# Substitutions in an antibody Fv designed against a recombinase

The target was a resolvase/invertase-type recombinase catalytic domain-containing protein from Bacillota.

Target sequence: MRRKKKTIECIEYLSVSAPLDKVDRLEDKQSKYIHEYVKNKEYMIVGTERRHGFSQNDVDRQWHQIVDKIKKKQVDGVIVANMSVITDNLIDAFVKIAQVQAAGGIIVTVDDGRLAMQLRGF

Starting Fv, numbered sequentially along each chain: VH: QVQLVQSGAEVKKPGASVKVSCKAFGYTDLYYYIHWVRQAPGQGLEWVGWIYPLSGNTNYAQKFQGRVTMTRDTSISTAYMELSRLRSDDTAVYYCARQKPGTNRFDIWGQGTMVTVSS VL: DIQMTQSPSSVSASVGDRVTIACRASESIFSNLNWYQQRPGKAPQLLIYAASGLHSGVPSRFSGSGSGTDFTLTINSLQPEDFATYYCQQYYTKYWTFGGGTKLEIK

Predicted structure:
């Protein structure tokens, strides 16, 4: 019998750019997209944070809370669809990735290598 | 129209096991967590854990590690909670509750299943 | 595990009163808190999510506030159907926990 693989416990972060009356439905769709990605992988989603159409300052505050959970070892990482839904600033995207990694955590983007090329620099 | 229907009341002796079922009606989507929450007579709510039917992954409260097993049968839209080595303080109503992914809250509850553990 | 402490354990009030129920977390949970209502003999129902978000179909006389460790549920203009027990619940950690409950009795 194979040894049980350790599960990587993650918070999913949901964010869309859309009119306020559509945000919740589109974030629900994004959650389904993320859950479909992880269903056959070592990731387990143990919590959710969502933007709800809030400002970038609120996104930054929510990201801080996720990084705090990782520092406190409440979760192992964070999953997003891609970094462009979190911020349209490439420097800020790199900073946010670095914050997770400095906390000892794992950050996953579902859109993978194509989004990694979009995040190049630094 | 969407509802969770649980199995009937159980009377068990100390040391036995009990398995409670929770059948989903009005939806077939596997993208909903099923949580279990219990309530001893006259007491508050206590979270037991969850199962995610799509993956079969589980997450148990530390108090129940080693005594609880949550499973599902996706072909009949049913989740199960089994509690072993029962003792009298396991006497409670056991609820299942649904969590939509991305929300961190329960939107639908089962009717509850009374489990009585007595000699 | 994060402990959730509710106070008072019970309260009696009259129709039309304003009632405030407190919930305290043993450490900061930011705004990761829900409130549920449980009427006698019934399963709980969601009232407030994320500390202050009003669940669909819940009357506007219910409101939630707070962040960090201290949270409050307020019922303005108490109605007879509000006779119930109220529970706070944190989801900040992967191990969810409930408060001990506050029983509201209508005079």
């Amino acid at each position: 019998m194979r040894r049980k693989k350790k599960t990587i416990e993650c918070i999913e972060y949901l964010s869309v750019s859309a009119p306020l009356d559509k945000v919740d439905r589109l974030e629900d769709k994004q959650s389904k997209y993320i859950h479909e990605y992880v269903k056959n992988k070592e990731y387990m989603i143990v919590g959710t944070e969502r933007r709800h159409g809030f400002s970038q300052n609120d996104v930054d505050r929510q990201w801080h809370q996720i990084v705090d959970k990782i520092k406190k070892k409440q979760v192992d990482g964070v999953i997003v669809a891609n970094m462009s839904v979190i911020t349209d600033n490439l420097i800020d995207a790199f900073v946010k990735i670095a914050q997770v990694q400095a906390a000892g955590g794992i950050i996953v983007t579902v859109d993978d290598g194509r989004l990694a090329m979009q995040l190049r620099g630094f | 129209q969407v509802q969770l229907v649980q199995s009937g009341a159980e009377v068990k002796k100390p040391g036995a096991s009990v398995k409670v079922s929770c059948k989903a009606f009005g939806y077939t989507d596997l993208y909903y967590y099923i949580h279990w929450v219990r309530q001893a007579p006259g007491q508050g709510l206590e979270w037991v854990g969850w199962i995610y039917p799509l993956s079969g992954n589980t997450n148990y409260a530390q108090k129940f590690q080693g005594r609880v097993t949550m499973t599902r049968d996706t072909s009949i839209s049913t989740a199960y909670m089994e509690l072993s080595r029962l003792r009298s303080d396991d006497t409670a109503v056991y609820y299942c509750a649904r969590q939509k992914p991305g929300t961190n809250r329960f939107d639908i509850w089962g009717q509850g299943t009374m489990v009585t553990v007595s000699s | 595990d994060i402990q959730m402490t509710q106070s008072p354990s019970s309260v009696s009030a009259s129709v039309g009163d304003r009632v405030t129920i407190a919930c305290r977390a043993s450490e900061s949970i930011f705004s990761n808190l829900n409130w549920y209502q449980q009427r006698p003999g019934k399963a709980p129902q969601l009232l407030i999510y994320a500390a202050s978000g009003l669940h669909s179909g819940v009357p506007s006389r219910f409101s939630g506030s707070g962040s960090g460790t201290d949270f409050t549920l307020t019922i303005n203009s108490l109605q007879p159907e509000d006779f119930a027990t109220y529970y706070c619940q944190q989801y900040y950690t992967k191990y969810w926990t409930f408060g001990g409950g506050t029983k509201l009795e209508i005079k």

All structures and binding changes described here were predicted by computation, not observed in experiments.

## Candidate 1: VH S55N

VH S55N was expected to improve binding greatly. Ser55, in CDR-H2, had made no lasting contact with the target, whereas Asn55 hydrogen-bonded to the backbone of target Lys39. The amide probably reached a partner too distant for the short serine hydroxyl, outweighing the loss of a backbone hydrogen bond from VH Gly102 to target Thr48. This candidate became the parent.

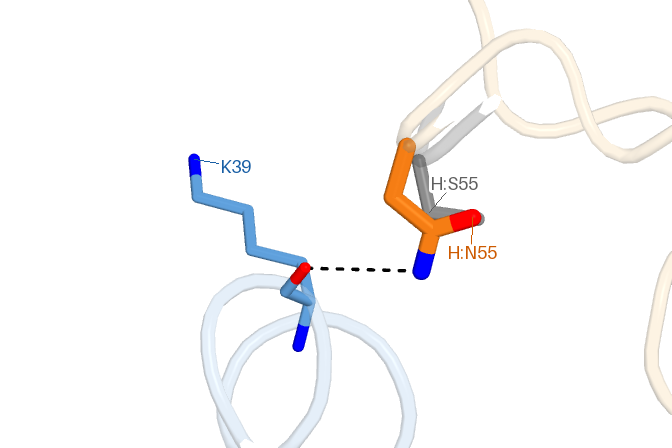
VH S55N is shown beside target Lys39, with the old side chain gray, the new one orange and the target blue. Throughout, dashed lines are the polar contacts of just the one model drawn; the discussion ignores those that don't recur across predictions.

## Candidate 2: VH L54Q and N57M

After VH L54Q and N57M, the predicted affinity was much lower. In CDR-H2, Leu54 had rested against target Lys39 and Asn57 against target Met44, but neither replacement held a contact. The Fv shifted, losing the new VH Asn55 hydrogen bond and separating VH Tyr52 from target His35 and VL Lys94 from target Val46 where they had packed together. Leucine may suit the hydrocarbon stem of lysine better than polar glutamine does, although either substitution could have been responsible. The parent was kept.

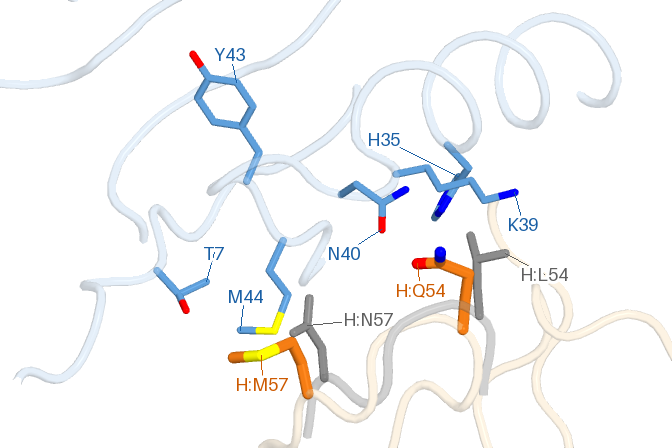
VH L54Q and N57M are shown with target His35, Lys39, Tyr43 and Met44.

## Candidate 3: VH W50L

The predicted effect of VH W50L on affinity was strongly detrimental. Trp50 of CDR-H2 had lain across Met44 and Val46 of the target, and with leucine there the Fv could not be placed reliably. The broad indole ring probably covered this hydrophobic patch in a way that a smaller, branched side chain could not. Trp50 was retained.

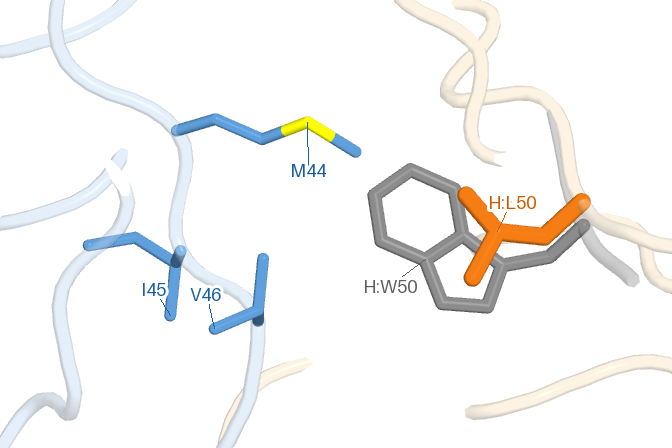
VH W50L is shown with target Met44, Ile45 and Val46.

## Candidate 4: VH Y31R and N57L

Once VH Y31R and N57L were introduced, the Fv was predicted to bind far more weakly. Tyr31 of CDR-H1 had met a target helix, leaning on His35 and hydrogen-bonding to Glu36, while VH Asn57 had touched target Met44. No dependable binding pose emerged, so the cause remained uncertain. Losing the flat ring at VH position 31, the amide at position 57, or both could have mattered. Neither substitution was kept.

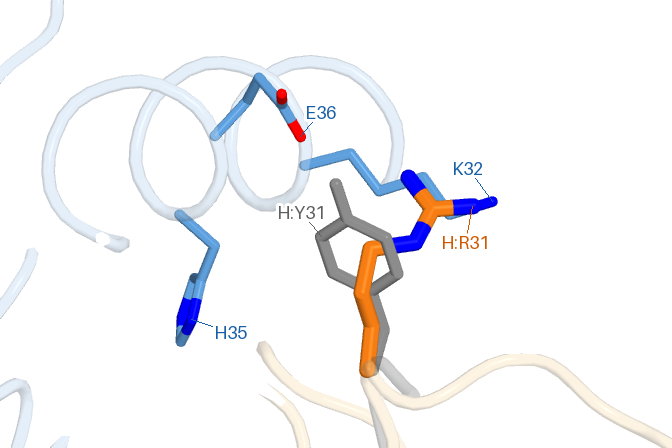
VH Y31R is overlaid on the parent's pose, near target Lys32, His35 and Glu36.

## Candidate 5: VH L54A and N55Q

Swapped into the parent, VH L54A and N55Q severely impaired modelled binding. Both original residues had engaged target Lys39, Leu54 by packing and Asn55 by a hydrogen bond to its backbone. The candidate had no trustworthy pose to inspect. Alanine removes most of leucine's nonpolar surface and glutamine moves the amide outward, so the pair plausibly loosened this hold on the helix. The parent was unchanged.

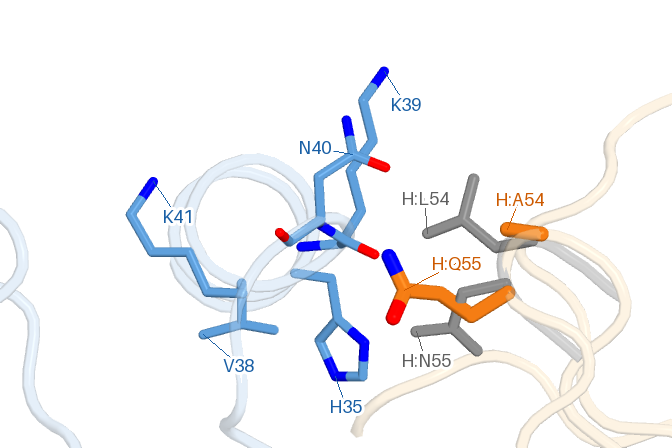
VH L54A and N55Q are overlaid on the parent's pose, near target His35, Val38, Lys39 and Asn40.

## Candidate 6: VH N57Q and R105Y

Relative to the parent, VH N57Q and R105Y made the Fv a better predicted binder. Gln57 preserved the contact with target Met44 and added a hydrogen bond to the backbone of neighboring Tyr43, in a target strand. Glutamine offers more reach than asparagine and an amide that the earlier methionine and leucine lacked. VH position 105, in CDR-H3, made no steady contact before or after, but an indirect contribution could not be excluded.

Elsewhere, VH Asn59 met target Met44, VL Phe30 met target Asp68, and VL Asn32 hydrogen-bonded to target Gln65, while VL Tyr92 lost a backbone hydrogen bond to target Lys69. Both substitutions were carried forward.

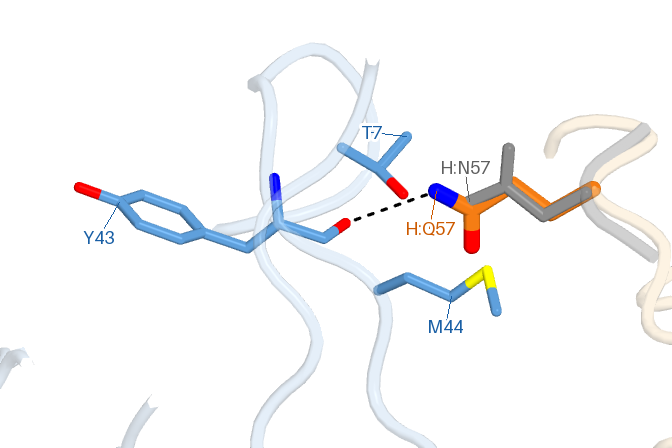
VH N57Q is shown with target Thr7, Tyr43 and Met44.

## Candidate 7: VH Y33F and Y52L

VH Y33F and Y52L were expected to leave binding about as it was. Phe33 of CDR-H1 stayed against target His35 but, lacking a hydroxyl, lost the hydrogen bond to the backbone of target Ile45. Leu52 only grazed His35, which Tyr52 had both packed against and hydrogen-bonded to. New packing by VH Leu54, Asn55 and Pro101 along the same target helix may have compensated. The parent was retained.

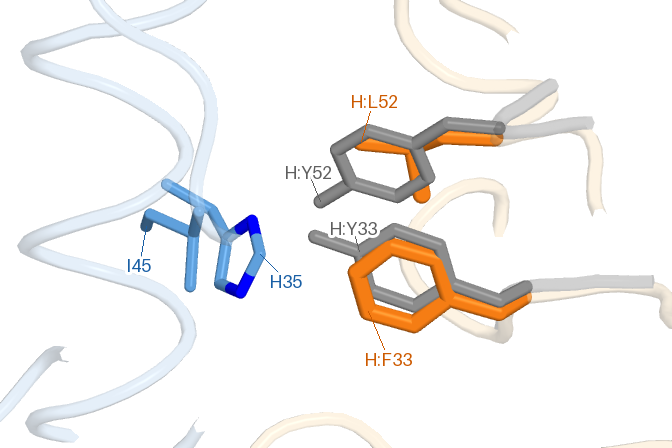
VH Y33F and Y52L are shown with target His35 and Ile45.

## Candidate 8: VL Y92F and K94Y

After VL Y92F and K94Y, the computed affinity was lower. In CDR-L3, Phe92 still lay against target Lys69 but lost tyrosine's hydrogen bond to target Asp68. Tyr94 kept contact with target Glu9 and Val46 and reached target Arg2, yet could not reproduce lysine's salt bridge to Glu9. Packing apparently did not replace polar pairing with these acidic residues, although the two losses were not tested separately. Both substitutions were dropped.

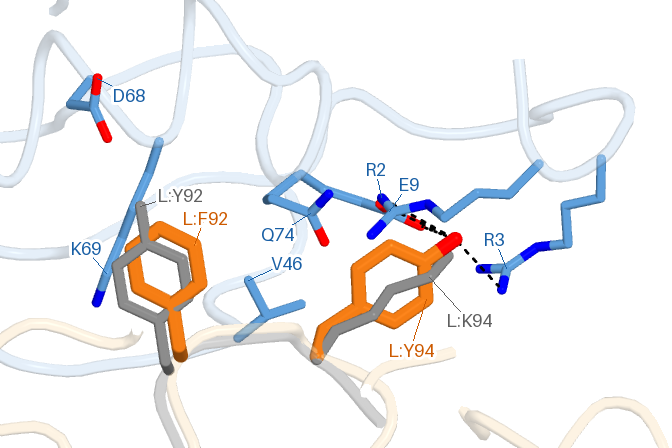
VL Y92F and K94Y are shown with target Arg2, Glu9, Val46, Asp68 and Lys69.

## Candidate 9: VH Y33S and VL N32Q

The expected effect of VH Y33S and VL N32Q on affinity was highly detrimental. Ser33 lost tyrosine's contacts with target His35 and Ile45. In CDR-L1, Gln32 hydrogen-bonded to target Glu49 and Lys69 in place of Gln65, and nearby VL packing against target Asp68 and Gln74 disappeared. Since phenylalanine had been tolerated at VH position 33, removal of the ring was a plausible cause, though the VL substitution may have contributed. The parent stood.

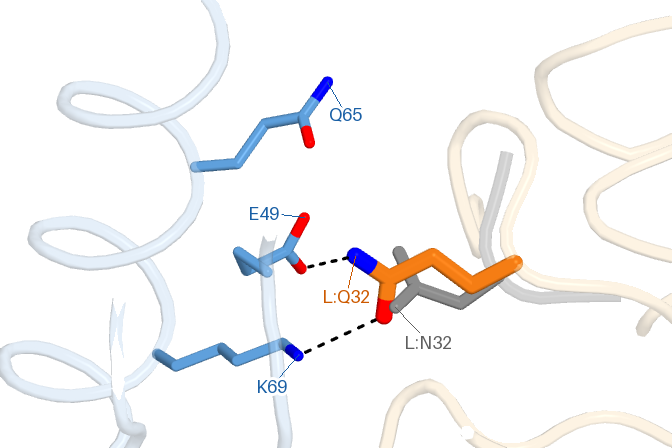
VL N32Q is shown with target Glu49, Gln65 and Lys69.

## Candidate 10: VH P53M

Once VH P53M was introduced, predicted binding was neither appreciably tighter nor weaker. Neither proline nor methionine at this CDR-H2 position held a target contact, which probably explained the indifference. VH Asn59 lost its contact with target Met44 at no evident cost. Pro53 was retained.

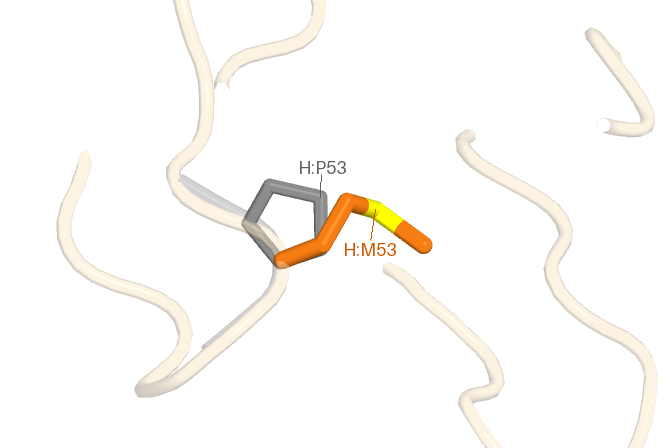
VH P53M is shown with no target residue near enough to be drawn.

## Candidate 11: VH Y31F

Placed in the parent, VH Y31F left modelled binding essentially unaltered. Phe31 kept the contacts with target Lys32 and His35, and rested against target Glu36 instead of hydrogen-bonding to it. The hydroxyl therefore seemed dispensable as long as the ring remained. The substitution was not carried forward.

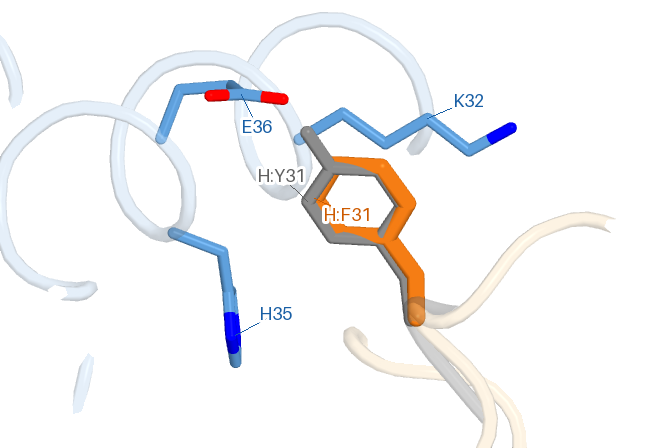
VH Y31F is shown with target Lys32, His35 and Glu36.

## Candidate 12: VL E27D

Compared with the parent, VL E27D gave a roughly equivalent predicted binder. Glu27 of CDR-L1 had only brushed target Lys72, whereas Asp27 formed a salt bridge with it, and VL Asn32 gained a hydrogen bond to target Lys69. These added contacts did not explain the unchanged outcome, although polar pairs often repay little more than the cost of shedding water. The parent was kept.

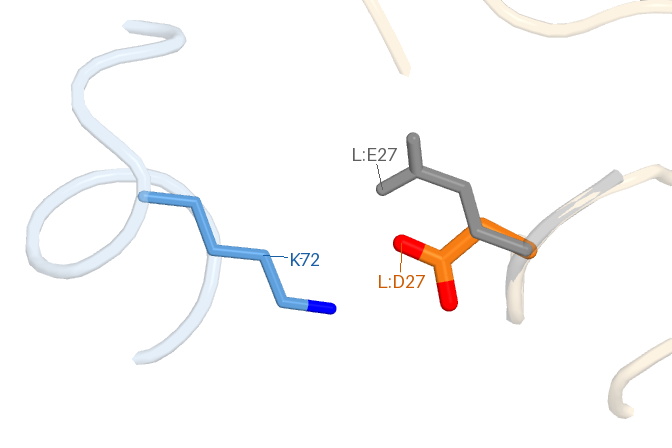
VL E27D is shown with target Lys72.

## Candidate 13: VH Y52L and P101T

VH Y52L and P101T were expected to improve binding. Leu52 again gave up tyrosine's hold on target His35. In CDR-H3, Pro101 had scarcely reached target Ser31, but Thr101 settled against His35. VH Leu54 also met this histidine, VH Tyr33 switched from packing against it to hydrogen-bonding with it, and VH Asn55 drew against target Lys39. The bond from VL Asn32 to target Gln65 was lost.

The gain probably reflected this reorganization around the histidine. Y52L had brought no benefit alongside Y33F, but without either new substitution tested alone, the credit could not be assigned. Both were carried forward.

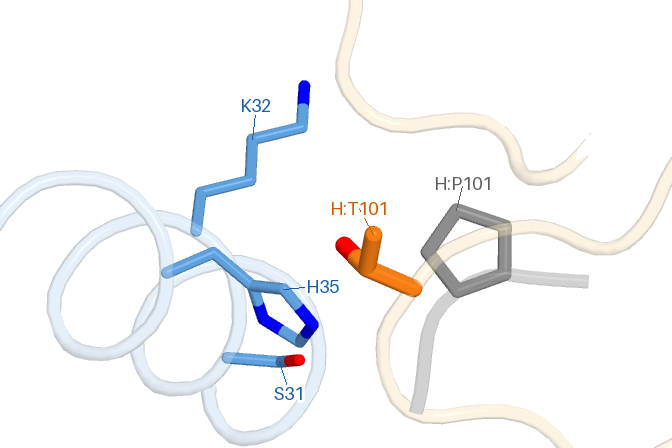
VH P101T is shown with target Ser31, Lys32 and His35.

## Candidate 14: VH Y33H and G102L

After VH Y33H and G102L, the predicted affinity was lower. His33 merely skimmed target His35 and Ile45, losing tyrosine's hydrogen bond to His35. In CDR-H3, Leu102 contacted target Asp24, Glu27, Asp28 and Arg50 but forfeited the bonds from the Gly102 backbone to target Ser31 and Arg50. VH Thr101 left His35 to hydrogen-bond with target Asp28. Placing a hydrophobic side chain among charged residues was probably a poor exchange, although the substitution at VH position 33 could also have been responsible. Neither was kept.

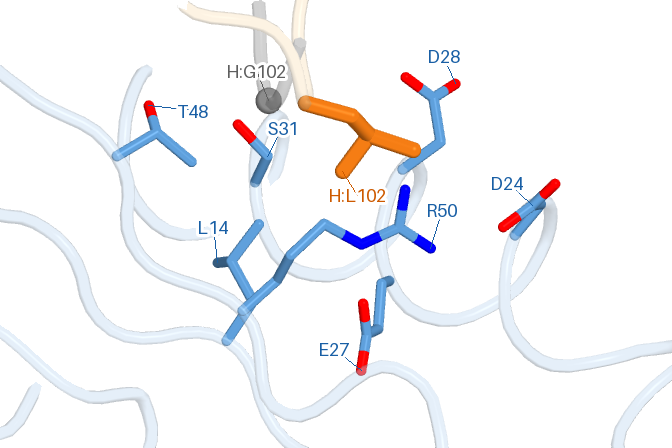
VH G102L is shown with target Asp24, Glu27, Asp28, Ser31 and Arg50.

## The resulting Fv and the target's preferences

Candidate 13 was the best overall and was predicted to bind far better than the starting Fv. It carried VH Y52L, S55N, N57Q, P101T and R105Y, with VL unchanged.

Final sequence: VH: QVQLVQSGAEVKKPGASVKVSCKAFGYTDLYYYIHWVRQAPGQGLEWVGWILPLNGQTNYAQKFQGRVTMTRDTSISTAYMELSRLRSDDTAVYYCARQKTGTNYFDIWGQGTMVTVSS VL: DIQMTQSPSSVSASVGDRVTIACRASESIFSNLNWYQQRPGKAPQLLIYAASGLHSGVPSRFSGSGSGTDFTLTINSLQPEDFATYYCQQYYTKYWTFGGGTKLEIK

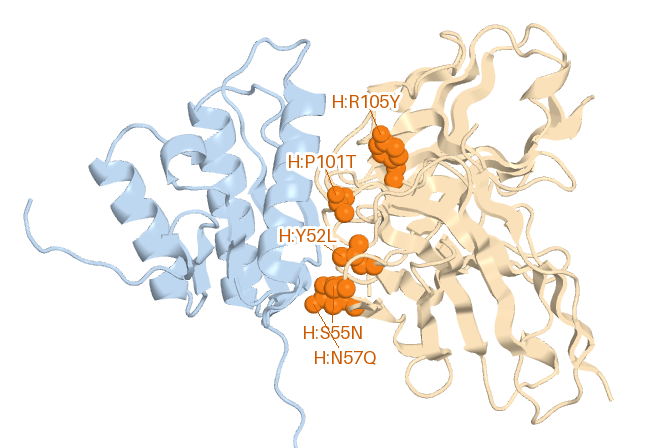
The final complex is shown with the target pale blue, the Fv pale orange and the side chains that differ from the start as orange spheres.

Along the target helix bearing His35 and Lys39, the predictions favored tyrosine or phenylalanine at VH position 31, a similar ring at 33, leucine at 54 and asparagine at 55, the clearest single gain. They also favored VH Leu52 and Thr101 as a pair. At the target strand bearing Tyr43 and Met44, they favored the large ring of VH Trp50 and the long amide of VH Gln57, the latter tested only together with Tyr105.

Toward the target's charged surfaces, the favored design kept VL Lys94 opposite Glu9, VH Lys100 opposite Asp28, and the VH Gly102 backbone bonded to Arg50, with VL Tyr92 against target Lys69. The predictions disfavored shrinking VH Trp50. Less certainly, because the substitutions came in pairs, they disfavored removing the VH rings at positions 31 and 33, disturbing VH Leu54 and Asn55, neutralizing VL Lys94, or adding hydrophobic bulk at VH position 102.